# Design review: a nanobody against a DUF3024 domain-containing protein from Xanthomonadaceae

The target was a DUF3024 domain-containing protein from Xanthomonadaceae; the sequence used may be one domain of it. The binder was a nanobody of 125 residues. Nothing here was measured in a laboratory: the structures and the binding effects are all computational predictions. Residues are numbered sequentially along each chain, not by an antibody scheme.

Target sequence: MIDSEELHATLRKALEDTSQVFTGHVQDADAYIAQGKDHLLAHVLDPPVLAVAVPNDHARSCKVTIDRLEGYALANSESYWLLYCPEDRLFWLAWGSDPLNLSLSGFSGTDALEVWLC

Starting nanobody sequence: QVQLVESGGGLVQAGGSLRLSCAASGRDFGLPYMGWFRQAPGKEREFVAAIHIIILYPYYADSVKGRFTISRDNAKNTVYLQMNSLKPEDTAVYYCAAASPSDFQLSGSTSGAYWGQGTQVTVSS

A model of the two together, with the target as the first chain:
């Protein structure tokens, strides 16, 4: 079991390197990154909650290999969730209303902000 | 799976305003941008504006900055394009699209995107 402080520290550490965030579509990359970080941090769950997610048909067509994620939801905005899976040490984007019954979008990575912004 | 339905097009005099709507149903959450492209007769489709539906960050083509405003209504799952100070060169079919940032291109090349059917905007001089 990973405690809340370790999970939050994992997220904070991952946010120190946002170099994987795609910014080719915006004119002010620094502002985009800053707004994305501020939004993610404003939606951090305290405490994090247990999460279960499975890939949807689109994610399977994008060659997502995980059959089922069991991990933690670290942030939530409306129907969007940032998940952390301790087994693969990746962040995952998921959607749904119930953290124990989410759908994976097929986007994951070590850059939490990249995953949040997709 | 994802369906996008545009509305709000029409005929307007130069200097006038229109508001386009795009309602989304059947959501693919790997496509967090919604936005608008347009195509005039005999021209290639071009980017107009998009908004990141999670963080609500807007993005505009240079040709429409300051005149057009994109927004999202979370309660209705609808994206709006407020078009002010319209010019005859804004005349086109406007298409709603949903796409990922990495597939989103200023040139309108979004092969992984979902598209609406389009709505005609005509600006008379």
């Amino acid at each position: 079991m990973i405690d809340s402080e370790e999970l939050h520290a994992t997220l904070r550490k991952a946010l120190e390197d946002t170099s994987q965030v795609f910014t080719g579509h915006v004119q002010d990359a620094d502002a985009y990154i800053a707004q994305g970080k501020d939004h993610l941090l404003a939606h951090v769950l305290d405490p994090p909650v247990l999460a279960v997610a499975v890939p949807n048909d689109h994610a399977r067509s994008c060659k997502v290999t995980i059959d089922r994620l069991e991990g933690y939801a670290l942030a939530n905005s409306e129907s969007y969730w940032l998940l952390y899976c301790p087994e693969d040490r990746l962040f995952w984007l998921a959607w749904g209303s119930d953290p124990l019954n989410l759908s994976l979008s097929g986007f994951s990575g070590t850059d939490a902000l990249e995953v949040w912004l997709c | 799976q994802v369906q996008l339905v545009e509305s709000g097009g029409g005929l307007v005099q130069a200097g006038g305003s229109l508001r386009l709507s795009c309602a989304a149903s059947g959501r693919d959450f790997g496509l967090p941008y919604m936005g608008w492209f347009r195509q005039a007769p005999g021209k290639e489709r071009e980017f107009v504006a998009a908004i990141h539906i999670i963080i609500l960050y807007p993005y505009y083509a240079d040709s429409v900055k300051g005149r057009f405003t994109i927004s999202r209504d979370n309660a209705k799952n609808t994206v709006y394009l407020q078009m002010n100070s319209l010019k005859p060169e804004d005349t086109a079919v406007y298409y709603c699209a949903a796409a990922s940032p990495s597939d989103f291109q200023l040139s309108g090349s979004t092969s992984g995107a979902y598209w609406g059917q389009g709505t005609q905007v005509t600006v008379s001089s």

In the starting model, CDR2 did most of the work. The binder's Ile55 sat among the target's Tyr32, Gly36, His39 and Leu117, and its backbone hydrogen-bonded to Gln35. Beside it, Tyr57 covered Val26, Tyr32 and Gln35 of the target, Tyr59 met His25 and Val26, Ile54 lay against Tyr80 and Trp116, and the side chain of His52 hydrogen-bonded to the backbone of Leu117. CDR1 added Phe29 on the target's Trp95, Pro32 on Cys118, and Tyr33 at His25 and Tyr32. CDR3 contributed little beyond Pro101, against His25 and Cys118. In the framework, Arg72 formed a salt bridge with the target's Glu78. Each candidate below was built from the best design so far and compared with it.

1. The first candidate carried one change in CDR3, F104Y, and it ranked about level with the starting design, which stayed the best design so far. Neither Phe104 nor Tyr104 made a steady contact with the target. The change added a hydroxyl group to an aromatic ring that was not engaged, which probably explains why the prediction hardly moved.

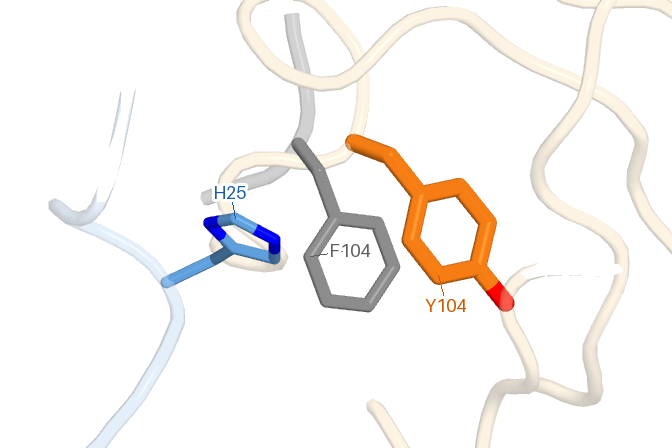
Close-up of F104Y, with the old side chain in gray, the new one in orange and the target's His25 in blue. Throughout, dashed lines are the polar contacts of just the one model drawn; a bond that most other predictions lack is treated as absent in the text.

2. The next candidate combined two CDR2 changes, I55L and Y59M. It ranked lower, so the starting design was kept. Leu55 still touched the target's Tyr32, Gly36, His39 and Leu117, but the backbone hydrogen bond from position 55 to Gln35 was gone. Met59 kept His25 and lost Val26. Elsewhere, the binder's Tyr33 lost its hydrogen bond to Tyr32, and Lys65 lost the one to Gln27. The broad loss of polar contacts fits the weaker prediction, though the two changes cannot be separated.

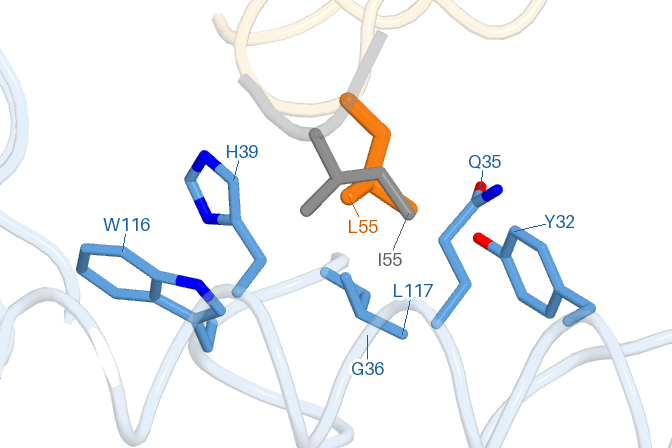
Close-up of I55L beside the target's Tyr32, Gln35, Gly36, His39, Trp116 and Leu117.

3. I55V and Y57F, both in CDR2, were tried together, and by the score the pair was inferior to the starting design, which remained the reference. Val55 kept the backbone hydrogen bond to the target's Gln35 but reached only His39 and Leu117, no longer Tyr32 or Gly36. Phe57 held all of Tyr57's contacts and added Ala31. Valine is smaller than isoleucine, so a less well filled pocket is a likely reason, but this pair alone does not prove which change was responsible.

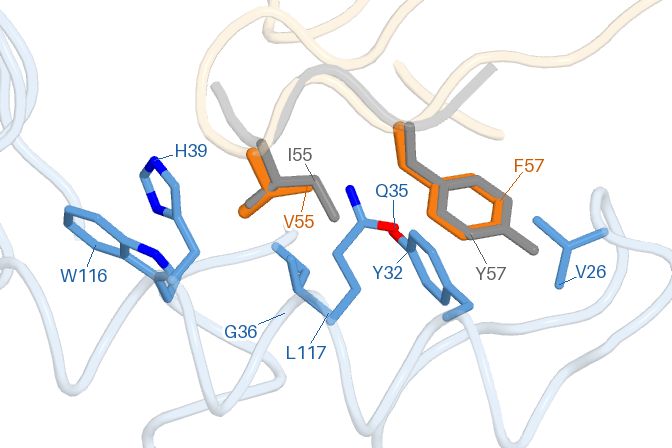
Close-up of I55V and Y57F near the target's Val26, Tyr32, Gln35, Gly36, His39, Trp116 and Leu117.

4. P32T in CDR1 was paired with Y59R in CDR2. The modelled interaction got weaker, and the starting design was carried forward. Thr32 still met the target's Cys118. Arg59 still met His25 and Val26, and its side chain gained a hydrogen bond to the backbone of His25. The binder's Arg27 also picked up Trp95, and Phe29 picked up Ser105, while Tyr33 lost its hydrogen bond to Tyr32. On balance the contacts had increased, so they do not explain the lower rank.

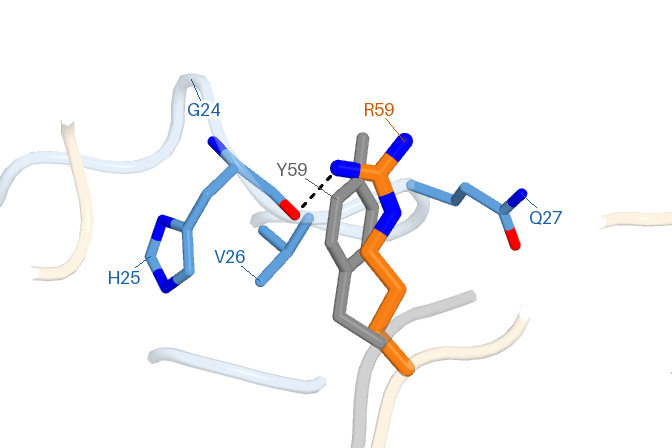
Close-up of Y59R beside the target's Gly24, His25, Val26 and Gln27.

5. F29I, a single change in CDR1, made no real difference to the ranking, and the starting design stayed in place. Phe29 had rested on the target's Trp95; Ile29 made no steady contact at all. Losing an aromatic contact at no visible cost suggests that this one contributed little to the predicted binding.

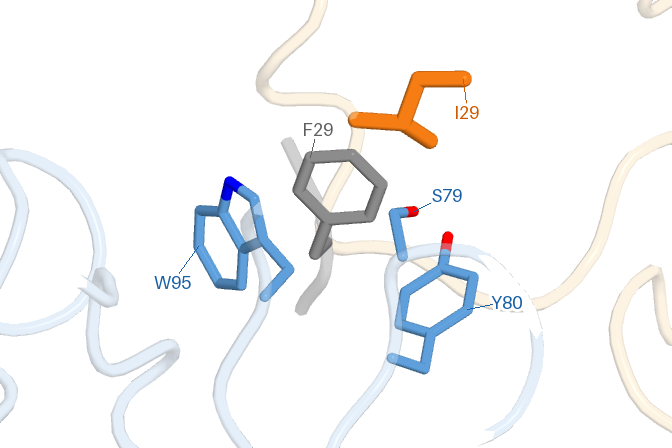
Close-up of F29I near the target's Ser79, Tyr80 and Trp95.

6. Two neighbouring CDR2 changes, Y57L and Y59R, gave a candidate that scored on a par with the starting design, so nothing was carried forward. Leu57 kept the target's Tyr32 and Gln35 but gave up Val26. Arg59 gave up its packing on His25 and Val26 for a side-chain hydrogen bond to the backbone of His25. Ile55 also lost its contacts with Tyr32 and Gly36 and its backbone hydrogen bond to Gln35. With so much lost, a lower rank would have been no surprise, and the contacts do not show what made up for it.

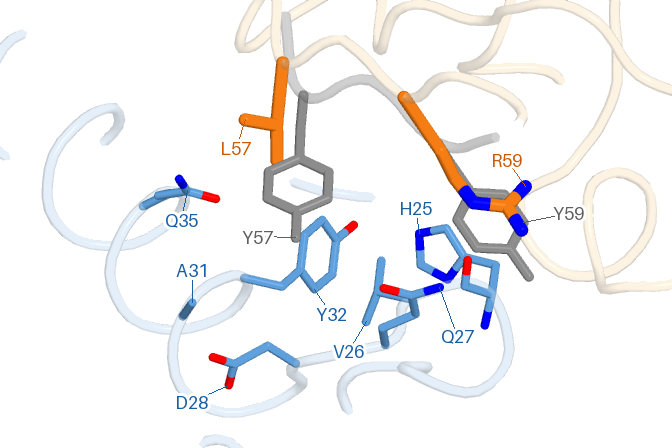
Close-up of Y57L and Y59R around the target's His25, Val26, Gln27, Asp28, Ala31, Tyr32 and Gln35.

7. This candidate joined F29Y in CDR1 to I54R in CDR2. It ranked higher and became the best design so far. Tyr29 moved from the target's Trp95 to His58. At position 54 the backbone hydrogen bond to His39 and the contact with Tyr80 survived; packing on Trp116 was replaced by side-chain hydrogen bonds to the backbone of Trp116 and Cys118. Some contacts were lost, namely Ile53 with Tyr80 and Asn74 with Glu78. The long, polar arginine could plausibly satisfy backbone groups that isoleucine could not, but the share owed to Tyr29 remains unknown.

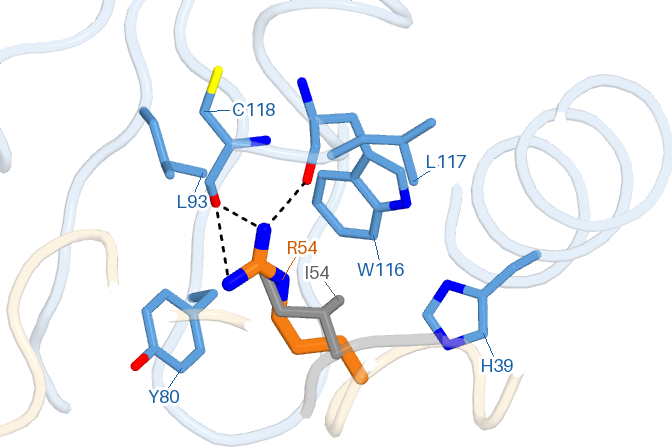
Close-up of I54R with the target's His39, Tyr80, Leu93, Trp116, Leu117 and Cys118.

8. S102E, in CDR3, was made on the design carrying Tyr29 and Arg54. The ranking was essentially unchanged, and that design was kept. Ser102 had touched the target's Phe22, and Glu102 did the same. The new negative charge found no partner among the listed contacts, which may be why it brought no predicted gain.

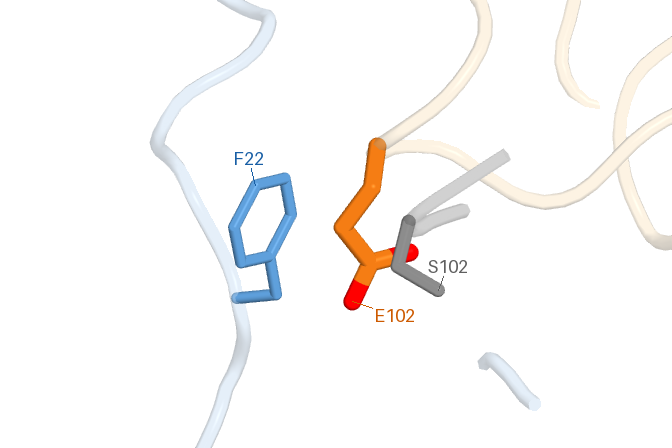
Close-up of S102E beside the target's Phe22.

9. I55H and Y59T, both in CDR2, produced a candidate that ranked far lower, and the best design so far stood. His55 kept the target's Tyr32, His39 and Leu117 and the backbone hydrogen bond to Gln35, but lost Gly36. Tyr59 had rested on His25; Thr59 made only faint contact with His25, Val26 and Gln27. A polar ring in place of a greasy side chain, together with the loss of a large aromatic one, probably weakened the predicted packing, in proportions that cannot be told apart.

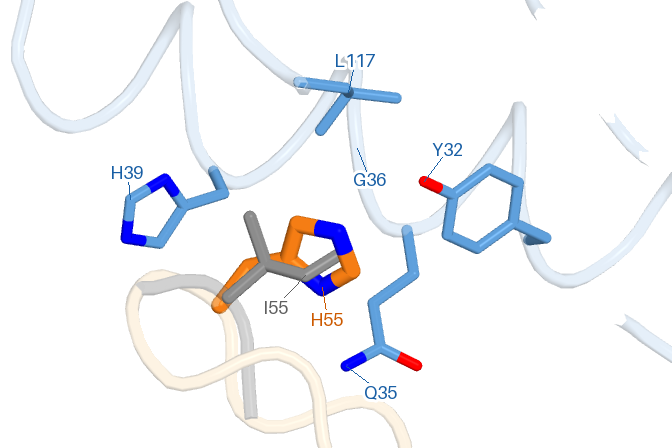
Close-up of I55H near the target's Tyr32, Gln35, Gly36, His39 and Leu117.

10. R54F and Y57T, again in CDR2, were far inferior by the score, and the design with Arg54 and Tyr57 was retained. Phe54 kept the backbone hydrogen bond to the target's His39 and lay against His39, Tyr80 and Trp116, but the side-chain hydrogen bonds to the backbone of Trp116 and Cys118 disappeared. Tyr57 had covered Val26, Ala31, Tyr32 and Gln35 and hydrogen-bonded to the backbone of Asp28; Thr57 kept only a slight touch on Gln35. Ile53 regained Tyr80. The small threonine probably left much of that surface uncovered, although the loss of Arg54 may have cost as much.

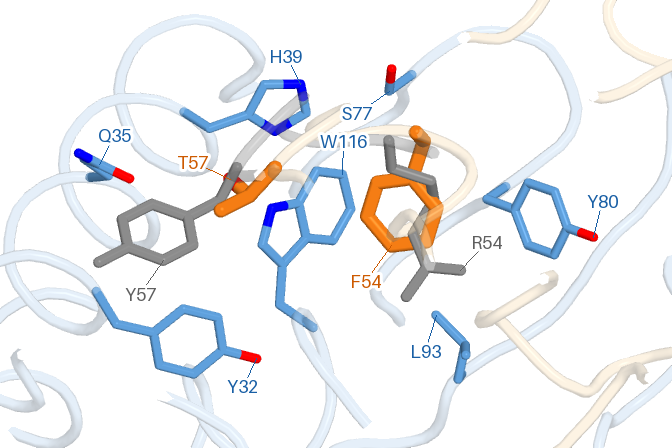
Close-up of R54F and Y57T near the target's Tyr32, Gln35, His39, Ser77, Tyr80, Leu93 and Trp116.

11. Y33E in CDR1 came with Y57F in CDR2. This candidate was superior by the score, and it became the best design so far. Tyr33 had packed on the target's His25 and hydrogen-bonded to His25 and Tyr32, whereas Glu33 made only marginal contact with His25. Phe57 kept Val26, Ala31, Tyr32 and Gln35 and dropped the hydrogen bond to the backbone of Asp28. The binder's Gln105 gained His25, and Pro32 lost Cys118. The contact list shows more losses than gains, so it does not account for the improvement.

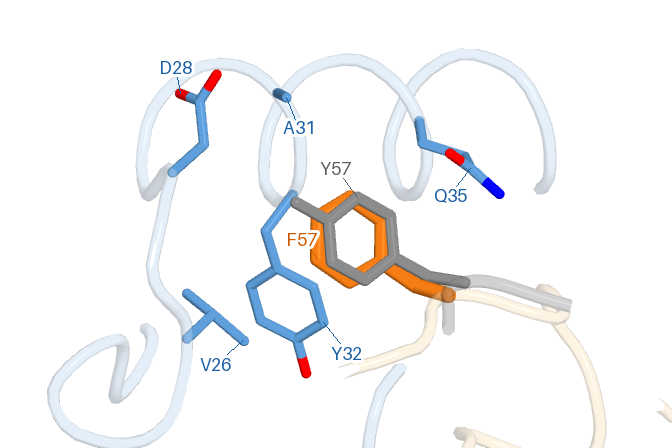
Close-up of Y57F beside the target's Val26, Asp28, Ala31, Tyr32 and Gln35.

12. G30M, in CDR1, left the candidate about even with the best design so far, which was not replaced. Gly30 had only brushed the target's Tyr80, while Met30 spread over Tyr80, Leu93, Trp95 and Ser105. A flexible side chain may pay for such contacts with lost freedom, which could cancel their predicted benefit.

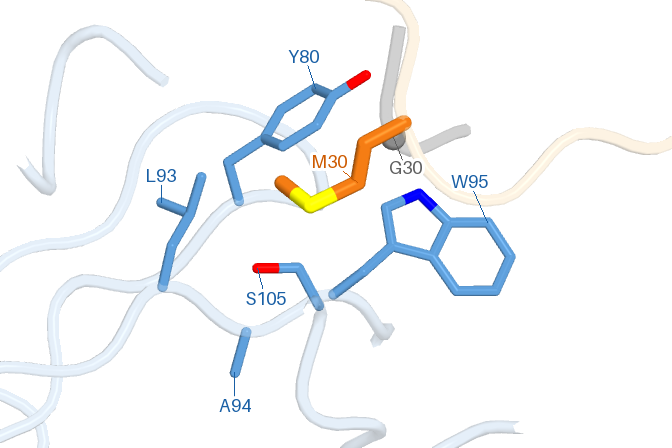
Close-up of G30M near the target's Tyr80, Leu93, Ala94, Trp95 and Ser105.

13. L31I, the next position along CDR1, also ranked about the same, and the best design so far was unchanged. Both Leu31 and Ile31 made only slight contact with the target's Tyr80. The binder's Asp28 gained a hydrogen bond to Tyr80, without a visible effect on rank. Leucine and isoleucine are equal in size and similarly greasy, so little difference was to be expected at the edge of the interface.

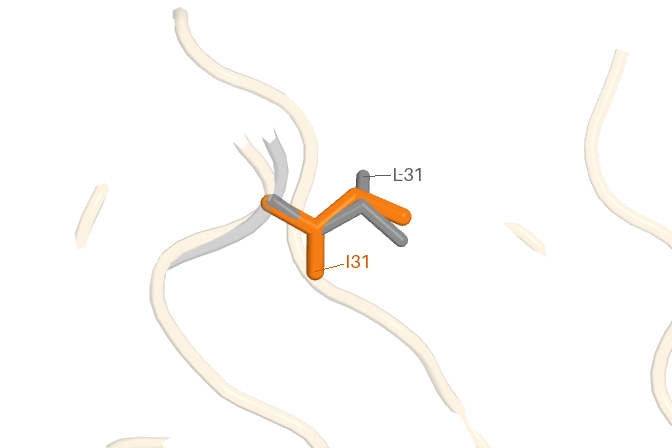
Close-up of L31I, where no target residue is close enough to be drawn.

14. Y29F in CDR1 and F57V in CDR2 were changed together. The modelled interaction became much weaker, and the best design so far was kept. Tyr29 had packed on the target's Trp95, with a backbone hydrogen bond to Tyr80; Phe29 kept only a trace of Trp95. Val57 held Tyr32 and Gln35 but lost Val26 and Ala31. Ile55 lost its backbone hydrogen bond to Gln35, and Tyr59 lost Val26. Valine's smaller, non-aromatic side chain is a plausible cause, but the change at 29 may have contributed.

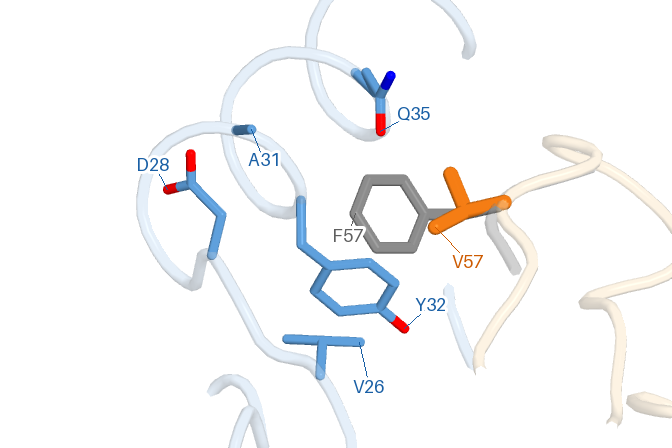
Close-up of F57V beside the target's Val26, Asp28, Ala31, Tyr32 and Gln35.

15. H52I and F57T, both in CDR2, gave a candidate that ranked far lower, so the best design so far held its place. The prediction did not settle on a reliable way for this candidate to bind, and its new contacts cannot be read. Before the change, His52 had packed on the target's Leu117 and hydrogen-bonded to its backbone, and Phe57 had covered Val26, Ala31, Tyr32 and Gln35. Isoleucine's side chain cannot hydrogen-bond and threonine is much smaller than phenylalanine, so both changes probably removed support.

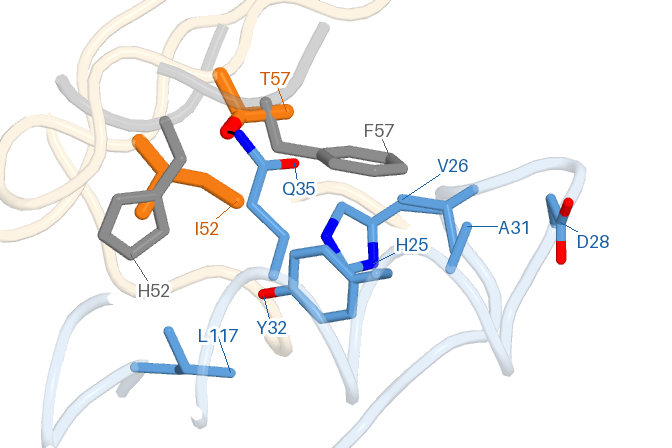
Close-up of H52I and F57T near the target's His25, Val26, Asp28, Ala31, Tyr32, Gln35 and Leu117.

16. S102E, in CDR3, was made on the design carrying Glu33 and Phe57. It ranked higher and became the best design so far. Ser102 had only grazed the target's His58, while Glu102 lay against Phe22. The modelled binding pose shifted as well: the binder's Asp28 gained a hydrogen bond to Tyr80, Tyr29 met His58 and Pro32 met Cys118, while Gln105 left Phe22 and His25. The same change had been neutral in candidate 8, so its predicted value seems to depend on the surrounding design, perhaps through the shifted pose more than through Glu102's own contact.

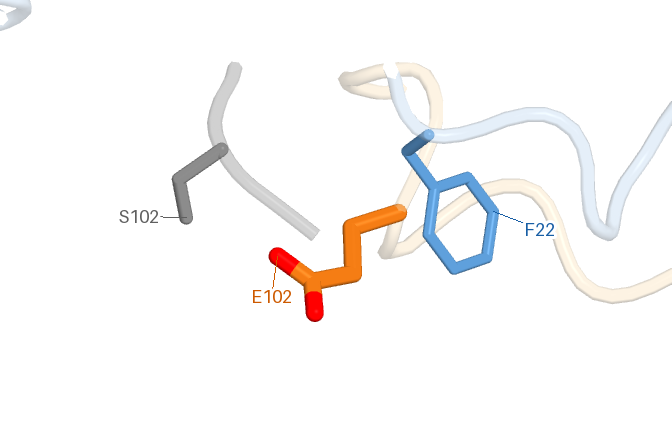
Close-up of S102E near the target's Phe22, with the old binder laid onto the new pose.

The overall best was therefore candidate 16, which carried F29Y, Y33E, I54R, Y57F and S102E. It ranked far higher than the starting design, and its interface was predicted with confidence.

Final nanobody sequence: QVQLVESGGGLVQAGGSLRLSCAASGRDYGLPEMGWFRQAPGKEREFVAAIHIRILFPYYADSVKGRFTISRDNAKNTVYLQMNSLKPEDTAVYYCAAASPEDFQLSGSTSGAYWGQGTQVTVSS

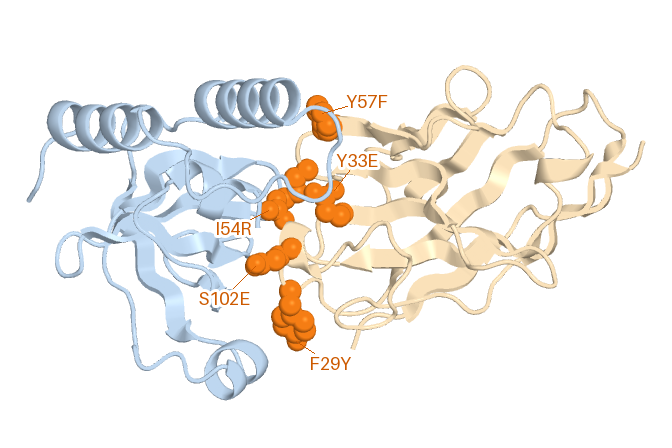
The whole final complex, with the target in pale blue, the binder in pale orange and the side chains that differ from the start as orange spheres.

What this target wants, as far as the predictions favor anything, is a CDR2 that fills the surface around its Tyr32, Gln35, His39 and Leu117. Position 55 favored isoleucine: leucine, valine and histidine all ranked lower, though each arrived with another change. Position 57 favored a broad aromatic side chain. Phenylalanine was part of one weaker pair and one stronger one, leucine was tolerated once beside Y59R, and the candidates with threonine or valine fell far behind. At position 54, arginine's hydrogen bonds to the target's backbone looked useful, and phenylalanine, tested alongside Y57T, did not replace them. His52 is best left alone, since its only replacement came in a candidate with no reliable pose. Tyr59 also looks worth keeping: no replacement improved the ranking, although arginine held level once.

Around that core the evidence is thinner. Glu33 and Tyr29 belong to the best design, but neither was isolated in it. In the final model Glu33 hydrogen-bonded to the target's His25, and a negatively charged side chain suits that neighbour. Glu102 helped only in the later background. Positions 30, 31 and 104 tolerated the changes tried without gain. The predictions advise against small side chains at 57 and against trading away isoleucine at 55, and they suggest testing changes at 29, 33 and 54 one at a time.